# A minibinder against a quinoprotein dehydrogenase-associated SoxYZ-like carrier

The target was a quinoprotein dehydrogenase-associated SoxYZ-like carrier from Alphaproteobacteria, possibly a single domain of it.

Target sequence: MAPGGTASWPQCHGRLPATGMGVKPMMFRRPLLALGAATALSSALPALAQEEPRRAERWADLRGLIFGDRLVEEVAEATLAITAPPRALDAGAVPVSIAAGPDLAPSVRRLSLVIDENPSPLAAVFLAGPGGLRQVGTRVRIDAYTFLHAVAETADGRLLMTRRFIKASGGCSAPMGSDLRAARERMGRARLSLPEGPPVAGRPVPVEVALSHPNTSGLQIDQLTRLSIPAEFVRQLRVTYAGVPVLEVESDISIAENPTFGFLLSGEPGGELVLEAEDNRDRRFTQRWTLQPAG

Starting binder sequence: MKTLIERYHERLAEFVRKHEPELRRVAAEDMGYSEEEIDAVFSSGDATLVRVFVIGLLAYSPHGDELRELLRDR

The two are predicted to dock like this:
């Protein structure tokens, strides 16, 4: 009988001890329940207002860990925007994109995506090519109701930030879309989507690259064996076109299975697009495509 | 030059090296982890697991403010 043969229960997870139960419901992160019990009858505070100080404190801690003492300035949506659903249908593969407005985009050198309440909050850092960075898109795991923060670093050293709230739960421990053996058999296959054809001078085009990879979080259980699945994830991905850097991504377990990245591509038709990636097990993946002129 | 994610990971690794005894105490006393569970994390050789564990302590420990003060040390 299968249940007696599992050895996966001693695994530790940073959020909950061994998924089973290390953390009691009474272990409060903030005095929210005390505030709600003591003051809610007289002041009629809405439930979201009771969470705002905790979430601000969470972001302040992460901001300091990631960016140190540097000033991070919140900006208007026209300057920097996150697109994400307000509630995830599939918390294990949530589409998220970041776009910089036309005045900002040429000076962007780096975009950071932070998922505040994830077990690994700094999900990805996108490094721009020489022309800046207008937009990136990916799919992420989201483990709890959270703000997403996007931070753009400009050529002159400013940090500009926007945020968006999303309701999702359990995405970092969600079952894999396919079994682990099948996912490993497909590992390293790369795909390119170029729905508007190759770029021409003055007209950037959308591109999506994807790499088949289990990109396991280390918080998942194999549904067939009931053993925990170790973390195996793409940590670096680079795209060059015609020898010119386009985008580099540093990523971790917060990126969904089969890491997928969308961006804009500039240049002339007929160049070679090269994808290079490396995972945390030092596996290397390379794929090349020659982008045929539009017809 | 180190990337942003490398610097972030390095800050967390330095925090763990400086304060592992306090992190272990918080994990055991405040969060209810067993000594076996705590040892498994810190002896795992898995830097990702250690970071996840420590971020969880910072986020969810009832005494998270004390840990956050240690982050601001110096």
């Amino acid at each position: 009988m299968a249940p007696g043969g599992t050895a996966s229960w001693p695994q530790c997870h940073g959020r909950l001890p061994a998924t089973g139960m290390g953390v009691k419901p009474m272990m409060f992160r903030r005095p929210l329940l005390a505030l709600g019990a003591a003051t809610a009858l007289s002041s009629a505070l809405p439930a979201l207002a009771q969470e705002e100080p905790r979430r601000a404190e969470r972001w302040a801690d992460l901001r300091g860990l990631i960016f140190g003492d540097r000033l991070v300035e919140e900006v208007a949506e026209a300057t920097l925007a996150i697109t994400a659903p307000p509630r995830a249908l599939d918390a294990g593969a949530v589409p998220v994109s970041i776009a910089a407005g036309p005045d900002l985009a040429p000076s962007v050198r780096r975009l950071s995506l932070v998922i505040d309440e994830n077990p690994s909050p700094l999900a990805a850092v996108f490094l721009a090519g020489p022309g800046g960075l207008r937009q990136v898109g990916t799919r992420v795991r989201i483990d709890a109701y959270t703000f997403l923060h996007a931070v753009a670093e400009t050529a002159d050293g400013r940090l500009l930030m926007t945020r968006r709230f999303i309701k999702a739960s359990g995405g970092c421990s969600a079952p894999m879309g396919s079994d682990l053996r099948a996912a490993r058999e497909r590992m390293g296959r790369a795909r390119l989507s170029l729905p508007e054809g190759p770029p021409v001078a003055g007209r950037p085009v959308p591109v999506e690259v994807a790499l088949s990879h289990p990109n396991t979080s280390g918080l998942q259980i194999d549904q067939l064996t009931r053993l925990s699945i170790p973390a195996e994830f793409v940590r670096q991905l680079r795209v060059t076109y015609a020898g010119v850097p386009v985008l580099e991504v540093e990523s971790d377990i917060s990126i969904a299975e089969n890491p997928t990245f969308g961006f804009l591509l500039s240049g002339e038709p007929g160049g070679e697009l090269v994808l290079e990636a490396e995972d945390n097990r030092d596996r290397r993946f390379t794929q090349r495509w020659t982008l045929q002129p539009a017809g | 030059m180190k990337t942003l994610i490398e610097r972030y990971h390095e800050r967390l690794a330095e925090f763990v090296r400086k304060h592992e005894p306090e992190l272990r105490r918080v994990a055991a006393e405040d969060m209810g982890y067993s000594e076996e569970e705590i040892d498994a994390v810190f002896s795992s050789g898995d830097a990702t697991l250690v970071r996840v564990f420590v971020i969880g302590l910072l986020a969810y420990s009832p005494h998270g403010d004390e840990l956050r003060e240690l982050l601001r040390d110096r």

All structures and binding changes described here were computed from predicted complexes, and none was measured.

## The binder's loops and third helix

Round 1 tried Tyr33→Trp/Phe53→His, which was predicted to impair binding. The binder's Tyr33, in a loop, had grazed the target's His13, Gly14 and Arg15, while Phe53, in the third helix, had rested on Gly14. Both new rings settled against the target's Trp9 instead, and the pose shifted. Neither replacement could be blamed individually, and the starting sequence remained the working design.

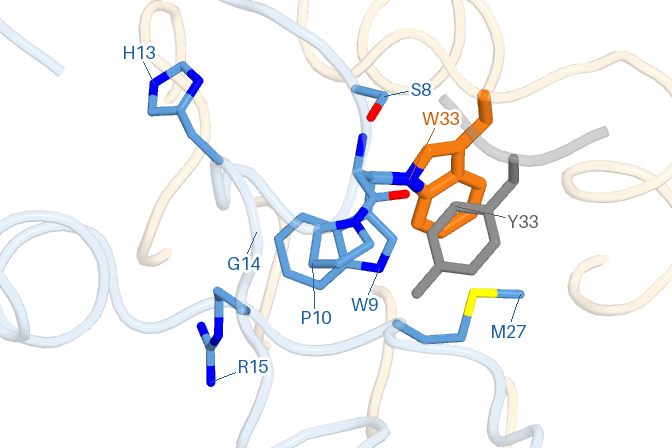
Tyr33→Trp near the target's Trp9, His13, Gly14 and Arg15, with the old side chain gray, the new one orange and target residues blue. Dashes in these pictures mark polar contacts in a single prediction; the text follows the consensus of the predictions, so the two can differ.

In round 2, Pro62→Ile was expected to leave affinity about the same. Neither side chain at this binder loop position made lasting contact with the target, so the added hydrophobic surface apparently had no partner. It was not kept.

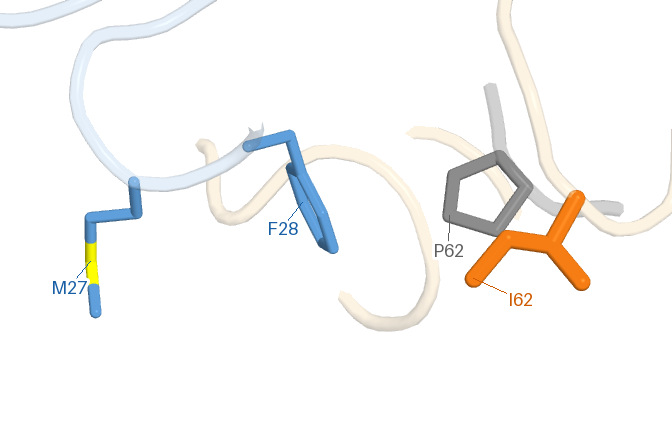
Pro62→Ile, shown with the target's Met27 and Phe28.

Ile38→Leu/Pro62→Asp, in round 3, was predicted to make little difference to binding and was also set aside. Position 38, in the binder's second helix, and position 62 stayed clear of the target before and after. The binder's Asp65 moved away from the like charge of the target's Glu57, without evident benefit.

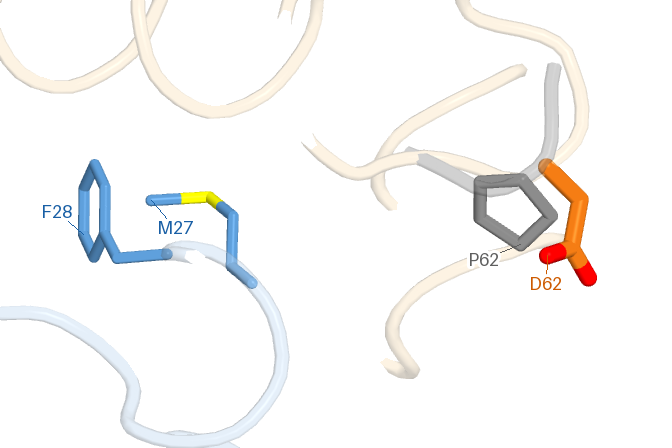
Pro62→Asp, shown with the target's Met27 and Phe28.

## The first helix beside the target's Leu65

Round 4 introduced Arg11→Asp/Asp30→Tyr, and the result was expected to be about as strong a binder as the working design. Arg11, in the binder's first helix, had hydrogen-bonded to the backbone of the target's Leu65 and Ile66. The short aspartate made no steady contact, and neither residue at position 30 did. Those hydrogen bonds therefore looked dispensable, but the pair was not retained.

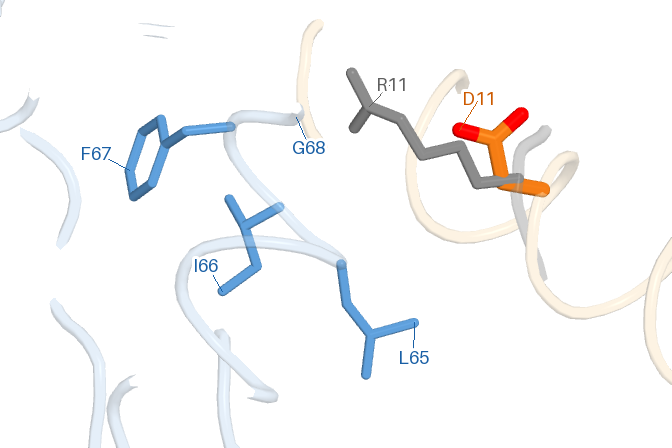
Arg11→Asp beside the target's Leu65, Ile66, Phe67 and Gly68.

Round 5, Arg11→Tyr/Arg68→Pro, was predicted to impair binding severely and was dropped. Tyr11 lay against the target's Leu65 in place of the backbone hydrogen bonds. In the binder's fourth helix, Arg68 had formed salt bridges with the target's Glu57 and Asp61, whereas proline merely touched Asp61. Lost charge pairing and proline's tendency to disrupt helices were plausible causes, although the two replacements were not separated.

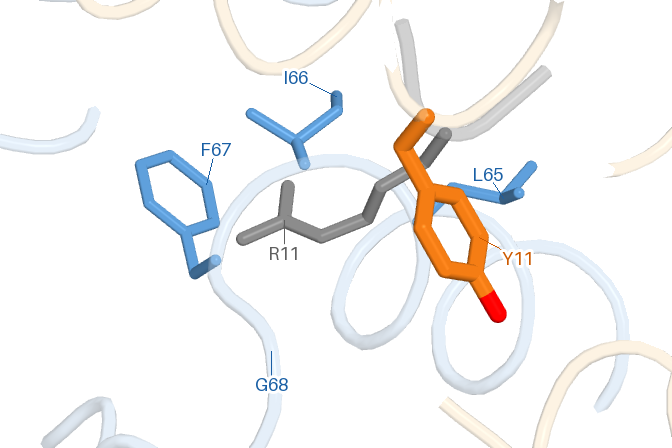
Arg11→Tyr next to the target's Leu65 and Ile66.

Arg11→Met alone, in round 6, was expected to have little effect on affinity. Methionine traded the backbone hydrogen bonds for nonpolar contact with the target's Leu65, which the binder's Leu12 stopped touching. Position 11 again seemed tolerant, which pointed suspicion for round 5 toward the proline. The working design kept its arginine.

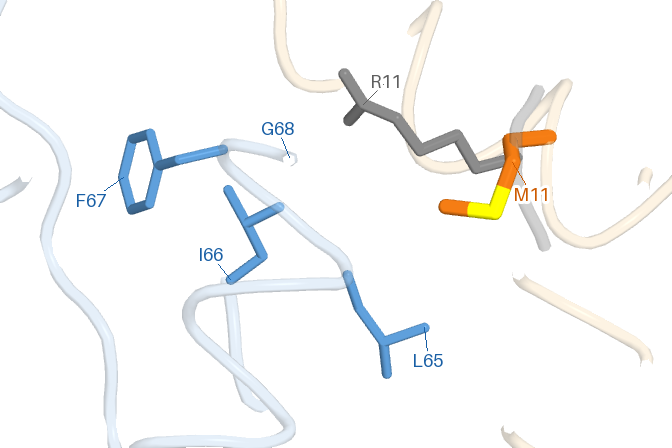
Arg11→Met next to the target's Leu65 and Ile66.

## The third helix along the target's Arg58 and Phe28

Round 7 combined Val41→Ile/Ala59→Val, giving what was expected to be a weaker binder. Position 41, in the binder's second helix, stayed off the target. In the third helix, Val59 leaned on the target's Arg58 just as alanine had, and reached nothing further. Valine branches close to the backbone and suits helices less well than alanine, which may have contributed, but the contacts gave no clear explanation. The pair was discarded.

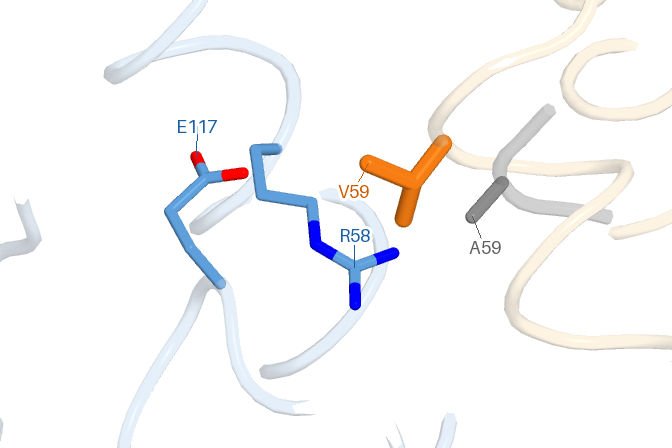
Ala59→Val with the target's Arg58 and Glu117.

In round 8, Ala59→Leu was predicted to improve binding. Where alanine had met only the target's Arg58, leucine also reached Leu62 and Leu65 on the same target helix and made a backbone hydrogen bond to Arg58. Its length and helix-friendly shape probably suited this largely nonpolar surface. As the pose adjusted, the binder's Tyr33 gained a hydrogen bond to the backbone of the target's Met27, and Leu49 met the target's Met26. Leu59 entered the working design.

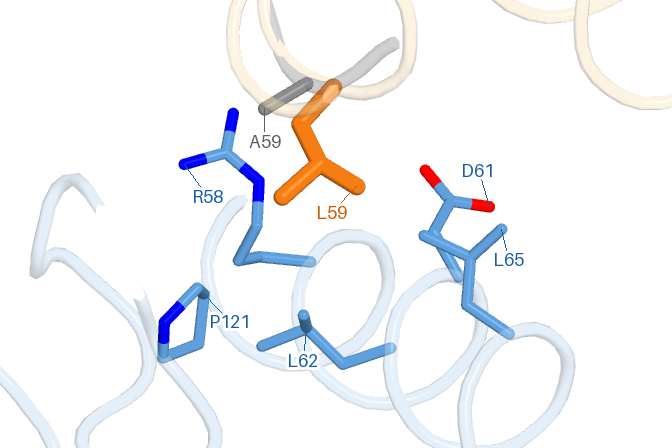
Ala59→Leu with the target's Arg58, Asp61, Leu62 and Leu65, the old binder laid onto the new pose.

Met31→Glu/Gly56→Gln, in round 9, was expected to enhance affinity. The binder's Gly56 had hardly reached the target's Phe28, but glutamine lay against Phe28 and Arg29 and hydrogen-bonded to the Arg29 backbone. At the end of the binder's first helix, Glu31 made a backbone hydrogen bond to Arg29, which methionine had simply rested against. Polar groups seemed to suit this target loop, and replacing glycine may have steadied the third helix. Credit could not be divided, and both replacements were carried forward.

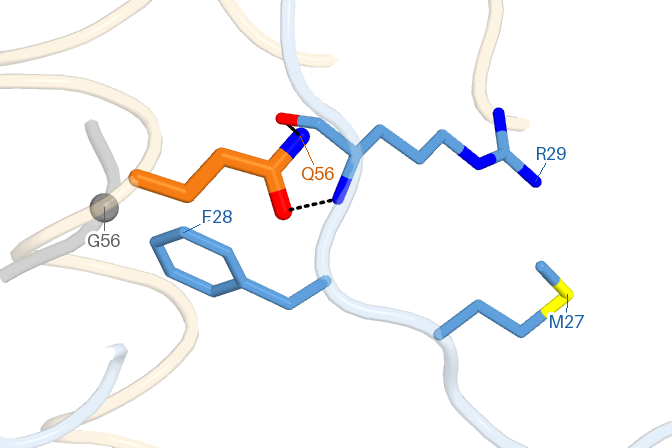
Gly56→Gln beside the target's Met27, Phe28 and Arg29.

Round 10 tested Val16→Ile/Leu58→Ile, which was expected to reduce affinity sharply and was not kept. The binder's position 16 made no steady target contact with either residue, and position 58 lost only a glancing touch on the target's Leu65. Elsewhere, the binder's Glu31 lost its hydrogen bond to the target's Arg29, and Glu37 its salt bridge with the target's Lys24. The small local changes did not explain so large an effect, though disturbed packing within the binder might have.

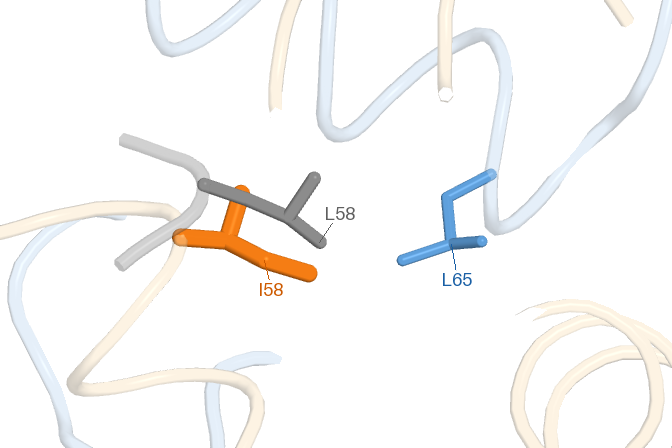
Leu58→Ile near the target's Leu65.

With Gln56→Met/Leu59→Ile, round 11 produced what was expected to be a weaker binder. Ile59 preserved the leucine's contacts on the target helix and also touched the target's Leu65. Met56, lacking glutamine's amide, gave up the target's Phe28 and Arg29 and only brushed Pro31. The binder's Glu31 and Tyr33 lost their hydrogen bonds to that target region too. The contacts implicated position 56, although a cost from isoleucine's branching remained possible. The working design was unchanged.

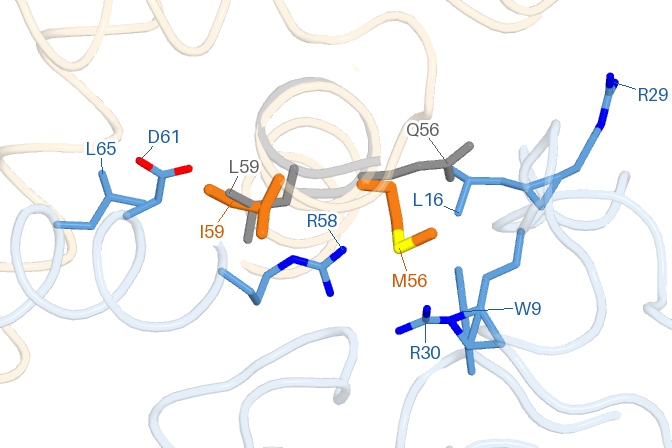
Leu59→Ile and Gln56→Met among the target's Arg29, Arg30, Arg58, Asp61 and Leu65.

Round 12 made the single replacement Val52→Ala, and it was predicted to impair binding greatly. Valine, in the binder's third helix, had touched both Phe28 and Pro119 of the target, while alanine reached only Pro119. Nearby, the binder's Ile55 lost Phe28 and Leu49 lost the target's Met26. Trimming the side chain apparently loosened a whole hydrophobic cluster, and Val52 stayed.

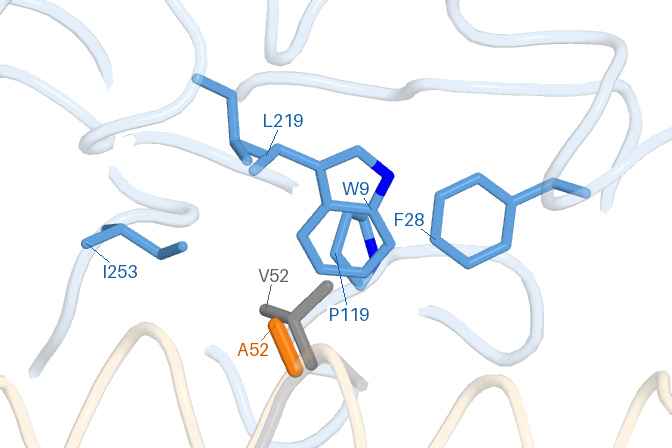
Val52→Ala with the target's Phe28, Pro119, Leu219 and Ile253.

## The binder's helices facing the target's Ile66, Pro121 and Glu250

In round 13, Leu4→Glu/Gln56→Phe was expected to reduce affinity. Leu4, in the binder's first helix, had nestled against the target's Ile66, Phe67 and Arg110. Glutamate left the two hydrophobic residues, forming a salt bridge with Arg110 and a backbone hydrogen bond to the target's Glu250. Phe56 scarcely met the target's Arg29, and the binder's Glu31 and Tyr33 again lost their hydrogen bonds. The new salt bridge evidently did not offset the combined losses, and the pair was dropped.

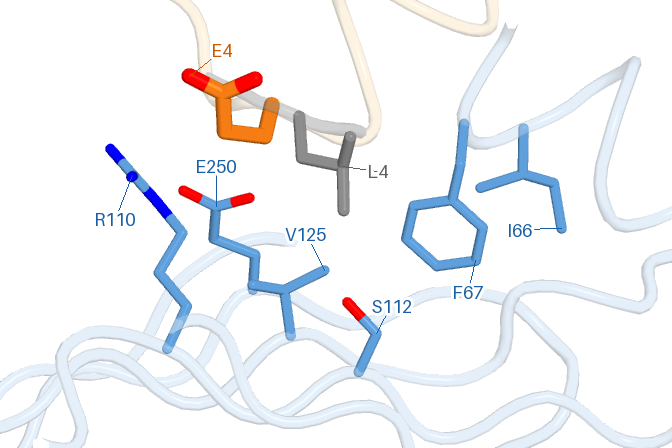
Leu4→Glu among the target's Ile66, Phe67, Arg110 and Glu250.

Round 14 brought Ile5→Arg/Ile55→Met, yielding what was expected to be a stronger binder. The binder's Ile5 had lain against the target's Leu122 and Glu250. Arginine formed a salt bridge with Glu250 and hydrogen-bonded to Gln236 and to the backbone of Arg235 and Ser251, all in target strands. In the third helix, Ile55 had touched the target's Phe28 and Pro121, whereas the flexible methionine contacted Arg58, Leu62, Pro119 and Pro121. Both looked well matched to their surroundings, but the binder also adopted a different pose, so neither could take sole credit. Both joined the working design.

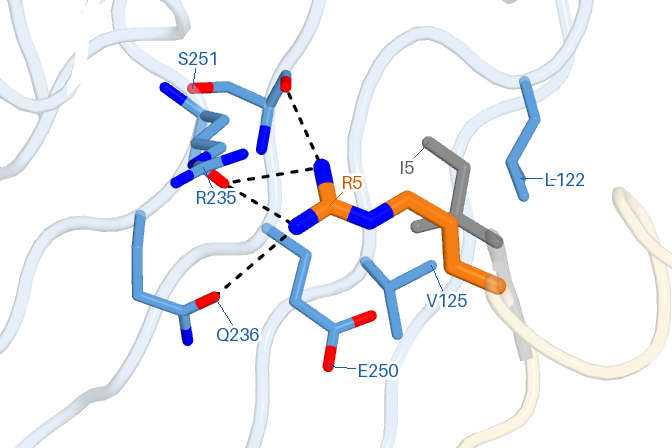
Ile5→Arg with the target's Leu122, Arg235, Gln236, Glu250 and Ser251.

Leu4→Phe/Arg72→Tyr, in round 15, was predicted to impair binding. Phe4 kept the target's Phe67 and reached Arg110 and Glu153, but lost Ile66. In the binder's fourth helix, Arg72 had formed salt bridges with the target's Glu57 and Asp61, and tyrosine offered just a hydrogen bond to Asp61. The binder's Arg68 picked up a salt bridge to Asp61, apparently without compensating. Poorer fit or lost charge could each have been responsible, and neither replacement was retained.

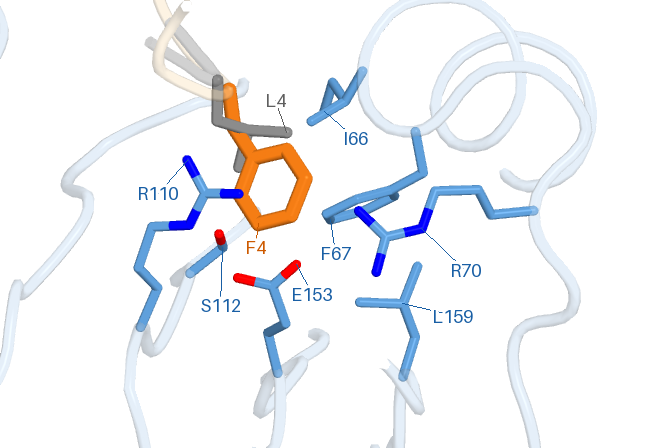
Leu4→Phe with the target's Ile66, Phe67, Arg110 and Glu153.

Round 16 paired Arg5→Ile/Met55→Ser, which was expected to reduce affinity substantially. The restored isoleucine sat against the target's Leu122, Val125, Glu250 and Ser251, without arginine's polar network. Ser55 touched the target's Pro119 and hydrogen-bonded to its backbone, but fell short of Arg58, Leu62 and Pro121. Because both sites changed together, their shares of the loss stayed unknown. The working design kept Arg5 and Met55.

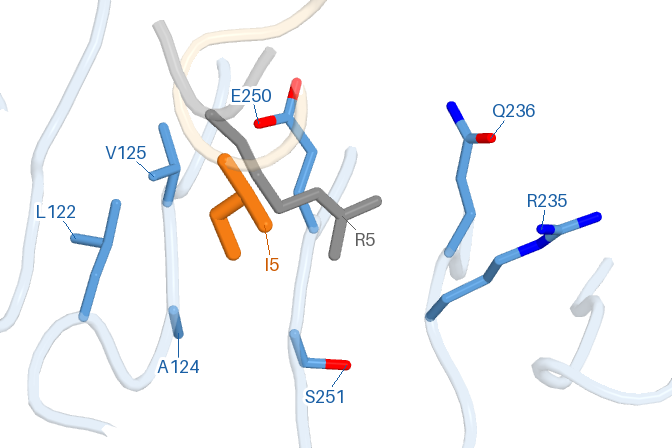
Arg5→Ile with the target's Leu122, Val125, Arg235, Gln236, Glu250 and Ser251.

In round 17, Tyr8→Met gave what was expected to be a much weaker binder, and it was not kept. Methionine, in the binder's first helix, touched the same target residues as tyrosine: Leu65, Ile66 and Leu122. However, the binder's Arg5 moved toward Leu122 and lost its hydrogen bonds to the target's Arg235 and Gln236. The broad, rigid ring may have filled the site better and held the helix where Arg5 could reach those strands.

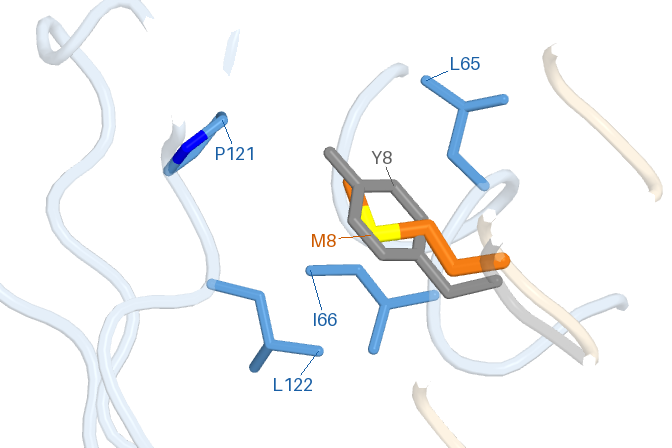
Tyr8→Met with the target's Leu65, Ile66, Pro121 and Leu122.

## What this target wants from a binder

The best design was the one from round 14, carrying Ile5→Arg/Met31→Glu/Ile55→Met/Gly56→Gln/Ala59→Leu. It was expected to be a far stronger binder than the starting sequence, and its interface was modelled with confidence.

Final binder sequence: MKTLRERYHERLAEFVRKHEPELRRVAAEDEGYSEEEIDAVFSSGDATLVRVFVMQLLLYSPHGDELRELLRDR

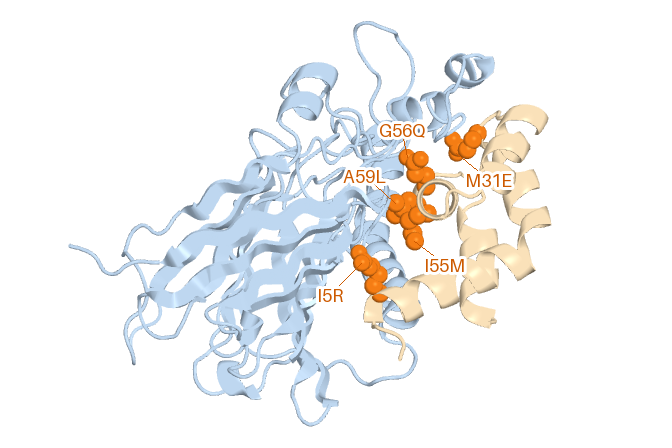
The whole final complex, with the target pale blue, the binder pale orange and side chains that differ from the start as orange spheres.

The predictions favored hydrophobic side chains of the right size along the target's Leu62–Phe67 helix and Pro119–Leu122 loop. Single replacements gave the clearest support for tyrosine at binder position 8, leucine at 59, and valine rather than alanine at 52. In the final pose, Val52 lay against the target's Leu219, and Leu59 against Arg58 and Glu117. Paired replacements also supported leucine at 4 and methionine at 55.

Around that core, the predictions favored arginines facing the target's acidic residues: position 5 at Glu250, and the fourth helix, through position 68 or 72 depending on the pose, at Glu57 and Asp61. Glutamine at 56, which arrived with Glu31, appeared preferable to methionine or phenylalanine, although its partner had changed from the target's Arg29 to Pro119 by the final pose.

Binder positions 11 and 62 offered little to gain. The predictions argued against shrinking the side chains at 8, 52 or 55, and against placing proline in the fourth helix or removing its positive charge. They also counselled caution with valine or isoleucine at 59 and isoleucine at 58, though these were only tried in pairs.